Mutating a nanobody against a phage tail assembly protein

The target is a phage tail assembly protein from Pseudomonadota, possibly a single domain of it: MENTTNQADDAAGLTEEEAARVEYTDDAVAVTLLEPLTFKASKLDDERTIERLVLPKKIKGKHLQAMDKAAGEMGKTLALLATLARIPVAAAGELDARDIDVAMKAVTPFLPKLPATGRY

The starting binder is a nanobody, numbered sequentially along its chain: QVQLQESGGGLVQAGGSLRLSCAASGNLDIYLAVGWYRQAPGKEREFVAGIRLIILDYADSVKGRFTISRDNAKNTVYLQMNSLKPEDTAVYYCAALDYSNGDLYWGQGTQVTVSS

Here is the predicted structure of the unmutated complex.
């Protein structure tokens, strides 16, 4: 049993191939991109290329608030990934769709969930 | 404030299928998570399926049989229920989670009865 396949059953949505691109540390989830991402941090900065997204396991209210002004499931997803990975939202918009999917599957265990039981 | 209205419940034989719909009067886009719960007589209301952004979640008891989806143009969430069993008999409730205040909003429920 490999550590990547036994990482807290909450990552069970990843295939073995996808899981091989995901690395969990104490504080973060690192996702190796299928398509490296090239962007400018600001209009005045040089282009940068990253080969990994590094996403914190501790997701704070400010990260969730980043989604408030975005529209739609994908828009909110890109806003969240951008703030977690500390990249511009425009840069998150250039991610390969398969990398977006893996990144979200990898961090979803650390997002709020609908409760297992509802009391009303 | 969103108002949720479920429909599509009814009586169906075991092995059959139903599709539940949850129409929202408000924009569901502003909620991080939307989903379905069910409550059988004498039991607590339990999670069935949910959408969190692009991520779908299912209770173990329904995986492979139920499919949640949403149609943002119609402001509607669906629950396709296949291979129904008598133990799926319950009132099914639609829910939306507002992260800004932590409130969970509920529909009024739709009855699903699965006969053998």

All structures and binding effects described here are inferred by computation, not observed in experiments.

Q: In the first round, does predicted binding survive Ile55→Val intact? The binder's Ile55, in CDR2, rests against target Met104 and Lys105.

A: Yes, predicted binding is about the same, and the starting design remains the running best. Valine keeps target Met104 and trades Lys105 for Thr108, so a smaller hydrophobic residue seems adequate on this helix.

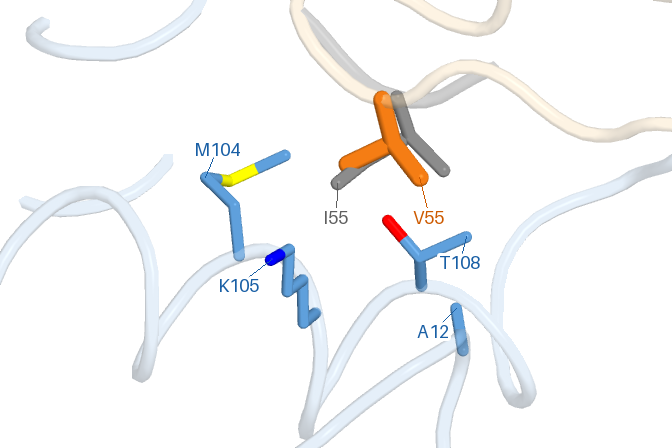
Ile55→Val near target Met104, Lys105 and Thr108, with the old side chain gray, the new one orange and target residues blue. Throughout, dashed lines are the polar contacts of just the one model drawn; a bond that most other predictions lack is treated as absent in the text.

Q: Is Asp57→Asn + Leu104→Val predicted to bind more tightly than the running best? Asp57, in CDR2, has no lasting target contact; Leu104, in CDR3, touches target Pro115.

A: Yes, it is predicted to bind more tightly and becomes the running best. Asn57 grazes target Ala8 and Asp9, Val104 meets target Leu114, and binder Phe47 loses its contacts with target Leu114 and Ala116. Removing a negative charge near Asp9 may help, as may the new hydrophobic pairing, but neither mutation is tested alone.

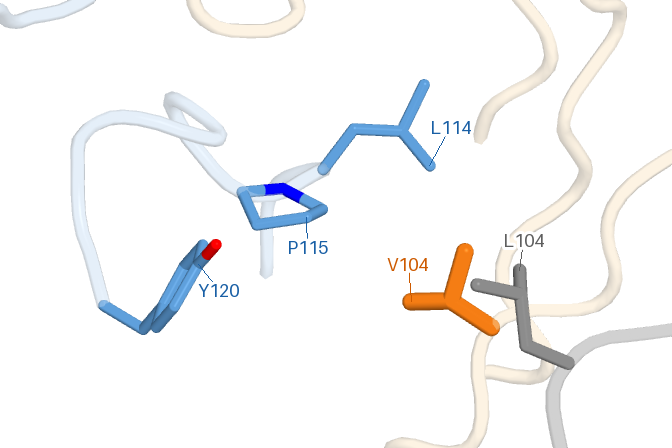
Leu104→Val near target Leu114, Pro115 and Tyr120.

Q: Is modelled binding diminished by Asp29→Val? Asp29, in CDR1, hydrogen-bonds to the backbone of target Gly72, close to the like charge of Glu73.

A: Yes, greatly diminished in the model. Val29 finds no stable contact, and binder Leu53 and Arg70 lose packing against target Met104 and Glu73, respectively. Valine's side chain cannot hydrogen-bond, and that bond probably matters more than relief from charge repulsion.

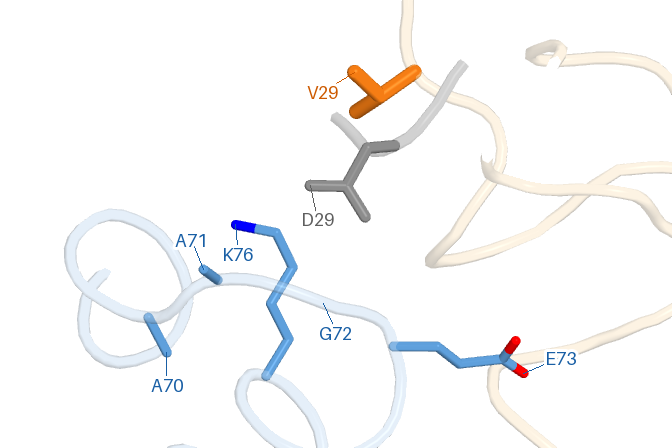
Asp29→Val near target Ala71, Gly72, Glu73 and Lys76.

Q: Would dropping Arg52→Val + Leu56→Lys from the panel mean missing a better predicted binder? In CDR2, Arg52 hydrogen-bonds to the backbone of target Thr108 and Pro112 and lies against Thr108 and Lys113; Leu56 has no regular contact.

A: No, it is predicted to bind about the same and is not kept. Val52 retains only the packing against target Thr108, and Lys56 stays free. Arginine's hydrogen bonds may barely repay the cost of immobilizing a long, charged side chain.

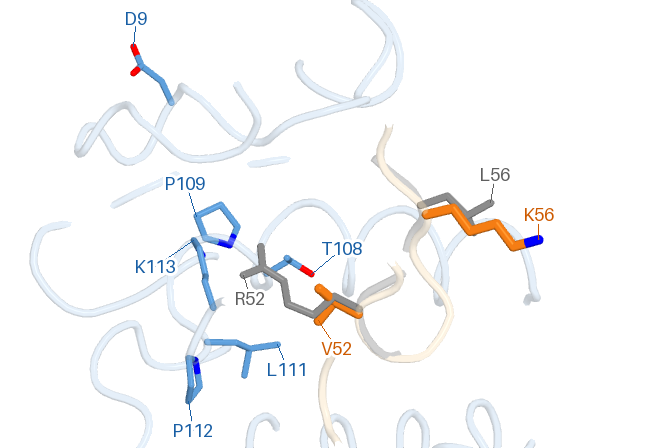
Arg52→Val + Leu56→Lys, with target Thr108, Pro112 and Lys113.

Q: Rank Leu56→Lys + Asn101→Thr against the running best: which is predicted to bind more strongly? Neither Leu56 nor CDR3's Asn101 consistently touches the target.

A: Neither; the predictions look equivalent, so the running best stands. The new residues also stay clear of the target, which probably explains the tie, although contacts shift around binder Leu32 and Tyr99.

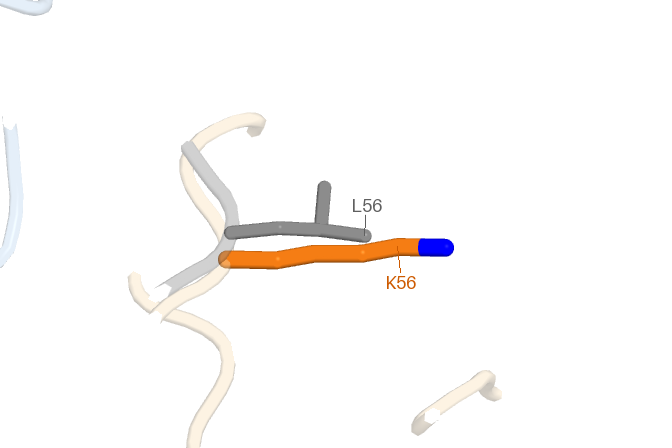
Leu56→Lys, with no target residue close enough to draw.

Q: Does Leu53→Ile + Tyr99→Arg reduce predicted binding? Leu53, in CDR2, contacts target Met67, Lys76 and Met104. Tyr99, in CDR3, lies against target Leu64 and Met67 and hydrogen-bonds to Asp68.

A: Yes, it reduces predicted binding. Ile53 keeps only target Met104. Arg99 forms a salt bridge with target Asp68 but sits near the positive Lys76, and binder Asp29 loses its bond to target Gly72. Lost hydrophobic packing and charge repulsion could both contribute.

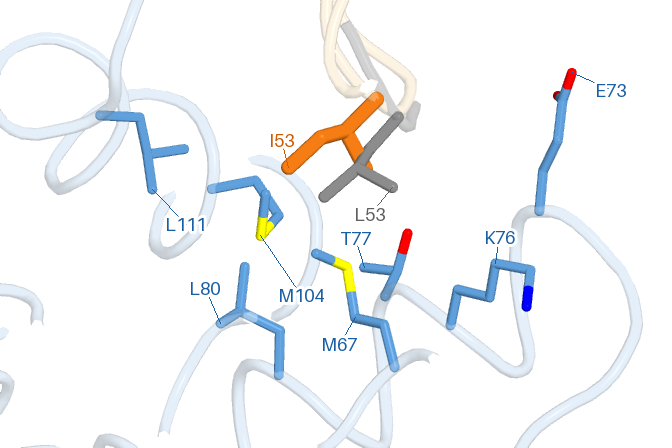
Leu53→Ile near target Met67, Lys76 and Met104.

Q: Does predicted binding survive Gly35→Ile + Leu53→Ile intact? Gly35, in CDR1, just brushes target Leu114, while Leu53 contacts target Met67, Lys76 and Met104.

A: No, predicted binding weakens sharply, and the model finds no reliable placement for the binder. Ile53 still allowed docking in the previous round, so crowding at position 35 is a plausible cause, though unproven.

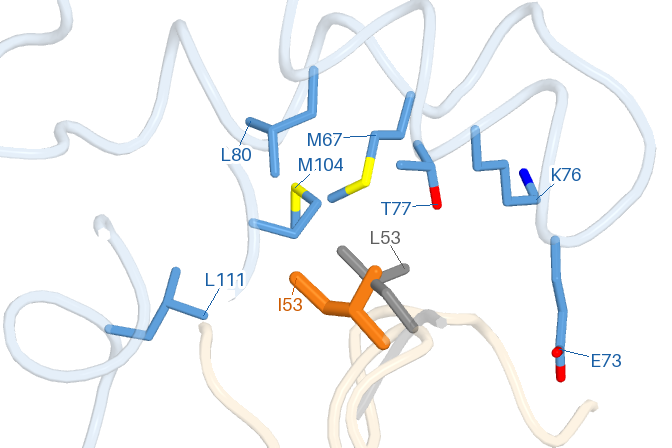
Leu53→Ile, with target Met67, Lys76, Leu80 and Met104.

Q: Is Ile54→Leu + Ala95→Leu predicted to bind more tightly than the running best? Ile54, in CDR2, nestles among target Glu73, Met74, Thr77 and Met104; Ala95, in CDR3, grazes target Leu114.

A: No; predicted binding is weaker. Leu54 loses target Met104. Leu95 reaches target Pro115, but binder Tyr37 loses target Leu114 and Thr117. Either altered shape could be spoiling a close fit.

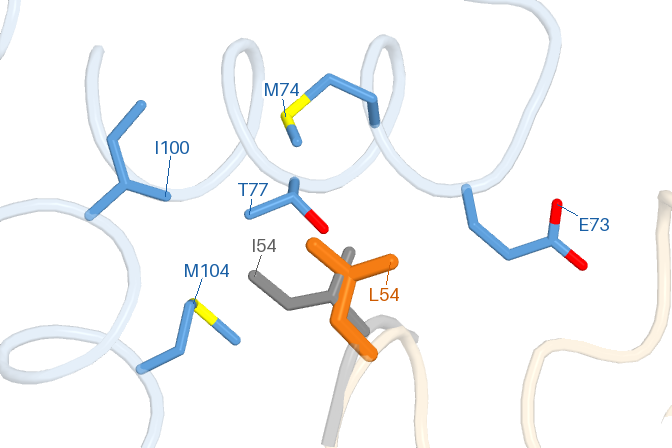
Ile54→Leu near target Glu73, Met74, Thr77 and Met104.

Q: Is modelled binding diminished by Arg52→Val alone? Arg52 contacts target Thr108 and Lys113 and bonds to the backbone of Thr108 and Pro112.

A: No, modelled binding is essentially undiminished, and the running best stays. Valine again touches only target Thr108, supporting the idea that arginine's hydrogen bonds add little overall.

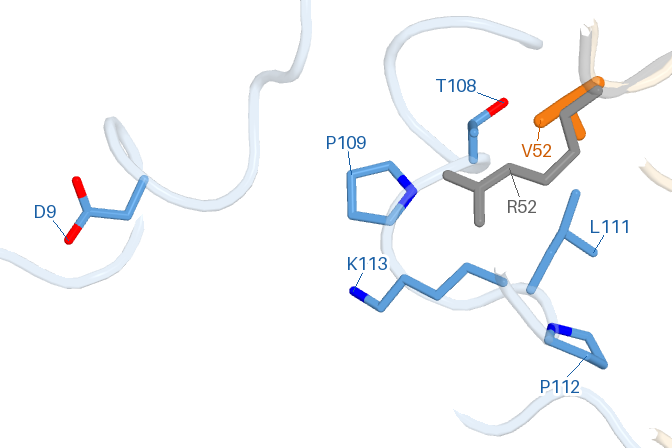
Arg52→Val near target Thr108, Pro112 and Lys113.

Q: Would dropping Arg52→Val + Ser100→Arg mean missing a better predicted binder? Arg52 engages target Thr108, Pro112 and Lys113; Ser100, in CDR3, has no persistent contact.

A: Yes, keep it; it is predicted to bind better and becomes the running best. Val52 touches target Thr108 as before. Since that mutation alone is neutral, Ser100→Arg appears to make the difference, at least alongside Val52. Arg100 makes no lasting contact, so the contacts do not explain the gain.

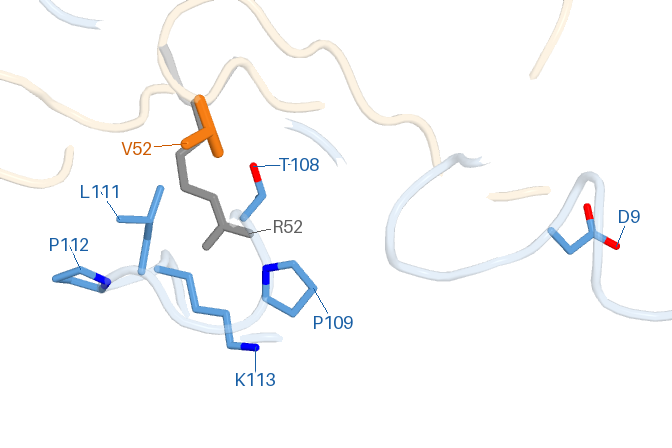
Arg52→Val, with target Thr108, Leu111, Pro112 and Lys113.

Q: Rank Ile55→Pro + Tyr99→Arg against the running best: which is predicted to bind more strongly? Ile55 touches target Met104 and Lys105; Tyr99 touches target Leu64 and Met67 and hydrogen-bonds to Asp68's side chain and backbone.

A: The running best, by a wide predicted margin. Pro55 keeps isoleucine's partners, but binder Ile54 loses target Met104. Arg99 gives up target Leu64 and again pairs with Asp68 near Lys76. Proline may distort CDR2, and arginine may be a poor substitute for the aromatic ring.

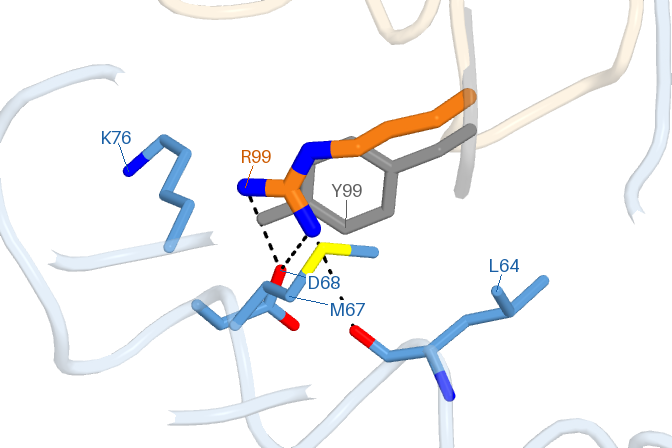
Tyr99→Arg near target Leu64, Met67, Asp68 and Lys76.

Q: Does Leu32→Phe + Val52→Asn reduce predicted binding? Leu32, in CDR1, leans on target Pro112, and Val52 on target Thr108.

A: Yes, it reduces predicted binding severely, leaving no trustworthy model of the complex. Phenylalanine may be too bulky, or asparagine poorly suited to its surroundings, but there are no contacts to tell which.

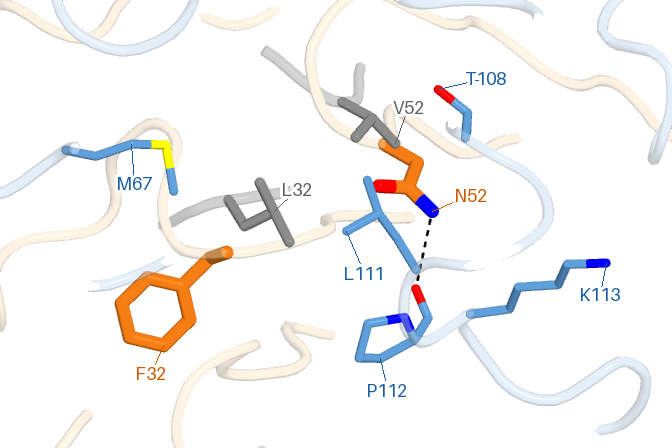
Leu32→Phe + Val52→Asn, with target Thr108, Leu111 and Pro112.

Q: Does predicted binding survive Ala33→Ser + Ile55→Arg intact? Ala33, in CDR1, touches target Leu114, and Ile55 touches target Met104 and Lys105.

A: No, predicted binding weakens. Both positions keep their partners, and Arg55 adds salt bridges to target Asp10 and Asp101. However, binder Val52 loses target Thr108, and binder Leu53 and Ile54 lose target Met104. The salt bridges seem not to offset the looser packing, and serine's polarity beside Leu114 may also cost something.

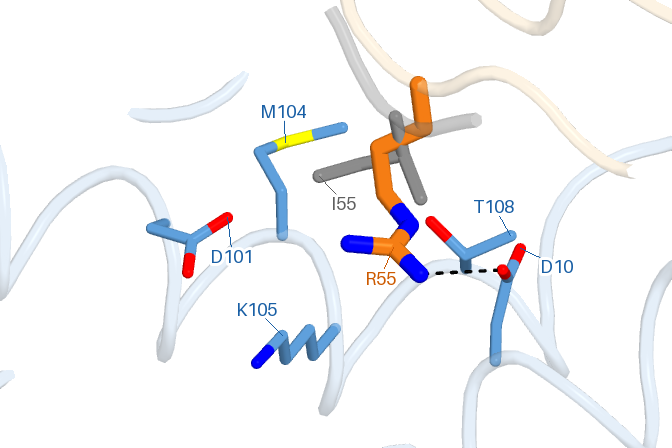
Ile55→Arg near target Asp10, Asp101, Met104 and Lys105.

Q: Is Leu97→Phe predicted to bind more tightly than the running best? Leu97, in CDR3, fits against target Pro112, Lys113 and Leu114.

A: No; predicted binding is weaker. Phe97 loses target Lys113, while binder Val52 and Val104 lose target Thr108 and Leu114, respectively. The larger ring probably nudges this target loop out of its snug position.

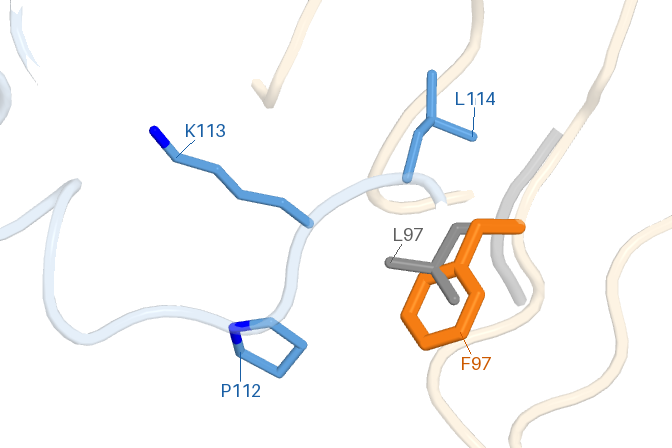
Leu97→Phe near target Pro112, Lys113 and Leu114.

Q: Is modelled binding diminished by Val34→Ser + Leu97→Phe? Val34, in CDR1, only skims target Leu114; Leu97 contacts target Pro112, Lys113 and Leu114.

A: Yes, greatly diminished in the model, and the binder shifts position. Ser34 still skims target Leu114, but Phe97 keeps only Pro112. Binder Tyr31 gains contacts as binder Ala33, Leu53 and Ile54 lose some. The drop exceeds that of Leu97→Phe alone, suggesting that Val34 helps hold the binding surface in shape.

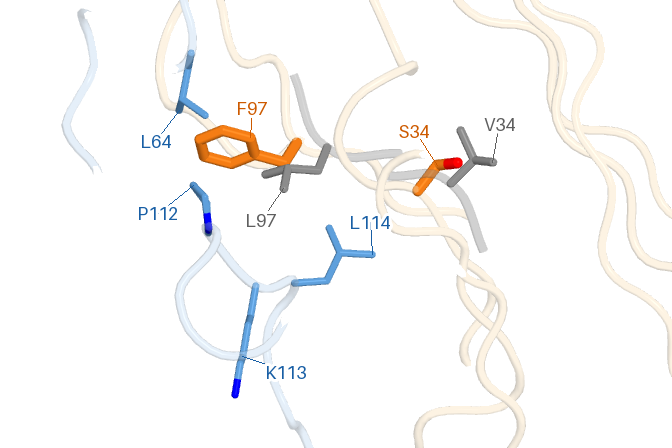
Val34→Ser + Leu97→Phe near target Leu64, Pro112, Lys113 and Leu114.

Q: Would dropping Leu32→Asp mean missing a better predicted binder? Leu32 rests on target Pro112.

A: No, drop it; predicted binding declines steeply. Asp32 leaves target Pro112 for a salt bridge with Lys76. Binder Val52 loses target Thr108, and binder Tyr99 loses a hydrogen bond to target Asp68. Placing a charge in this greasy patch probably costs more than the salt bridge returns.

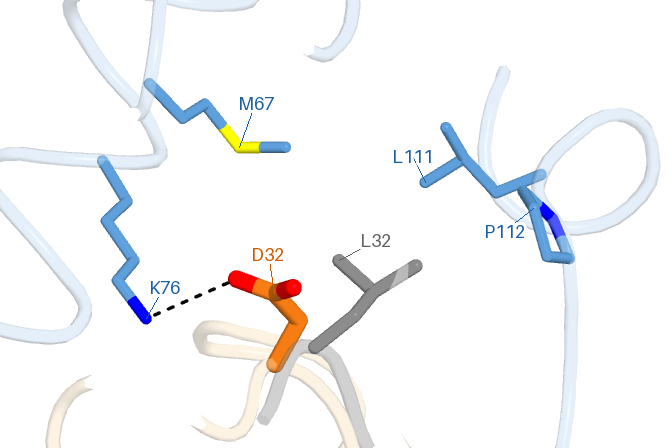
Leu32→Asp near target Met67, Lys76, Leu111 and Pro112.

Q: Rank Gly102→Leu against the running best: which is predicted to bind more strongly? Gly102, in CDR3, makes no sustained target contact.

A: The variant appears stronger in the prediction and becomes the running best. Leu102 reaches target Pro112, probably covering exposed hydrophobic surface without displacing other contacts.

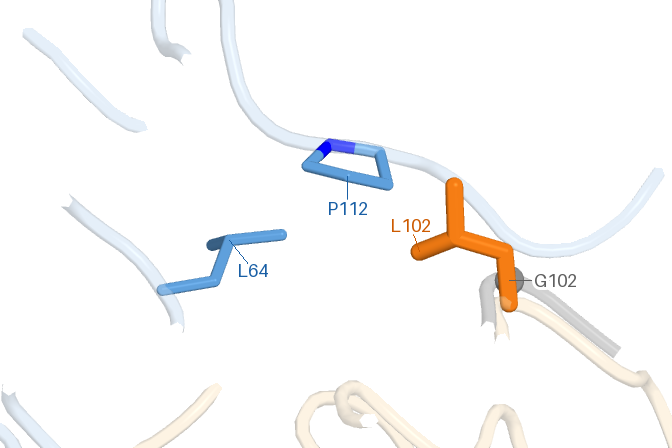
Gly102→Leu near target Leu64 and Pro112.

Q: Does Ile54→Leu alone reduce predicted binding? Ile54 contacts target Glu73, Met74, Thr77 and Met104.

A: Yes, it reduces predicted binding. Leu54 again loses target Met104 while keeping the rest. The two side chains are the same size, so isoleucine's branching close to the backbone seems to fit this site better.

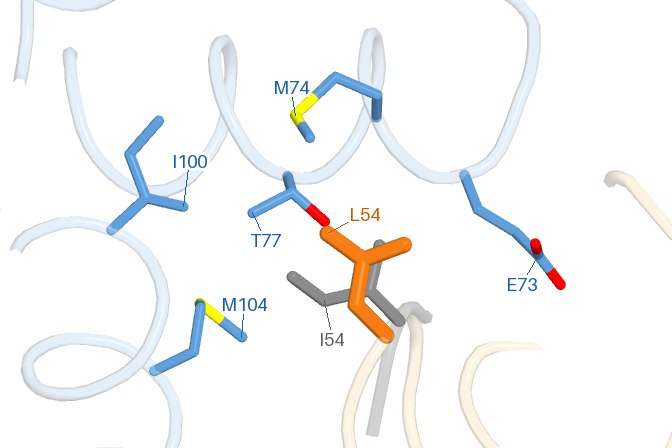
Ile54→Leu among target Glu73, Met74, Thr77, Ile100 and Met104.

The overall best design carries Arg52→Val + Asp57→Asn + Ser100→Arg + Gly102→Leu + Leu104→Val. It is predicted to bind far better than the start, with a confidently modelled interface: QVQLQESGGGLVQAGGSLRLSCAASGNLDIYLAVGWYRQAPGKEREFVAGIVLIILNYADSVKGRFTISRDNAKNTVYLQMNSLKPEDTAVYYCAALDYRNLDVYWGQGTQVTVSS

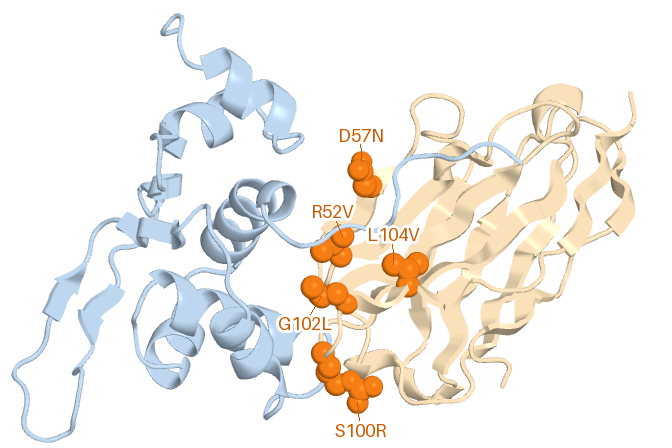
The final complex, with the target pale blue, the binder pale orange and side chains that differ from the start as orange spheres.

The predictions favor closely fitted hydrophobic side chains on two parts of this target. On its helices, binder Leu53, Ile54 and Ile55 gather around target Met104, with valine tolerated at 55 and sufficient at 52. Binder Tyr99 offers a ring to target Leu64 and Met67 and hydrogen bonds to Asp68 and Lys76. Along the target loop from Leu111 to Pro115, the favored binder residues are leucines at 32, 97 and 102, with Ala33 and Val104 against target Leu114.

Polar anchors complete the modelled interface. Binder Asp29 needs its hydrogen bond to target Gly72. In the binder's framework, left unmutated here, Arg70 and Asn72 hold target Glu73, while Tyr37 and Arg45 bond to the backbone of target Pro115 and Gly118. Arg100 is also favored, for reasons that remain unclear.

The predictions disfavor aspartate at binder position 32, leucine at 54, phenylalanine at 97 and, alongside that phenylalanine, serine at 34. Extra bulk at 32, 35 or 95, isoleucine at 53, proline or arginine at 55 and arginine at 99 are suspect, though tested only in combinations. Every variant that replaces a hydrophobic side chain with one forming a salt bridge is predicted to bind worse.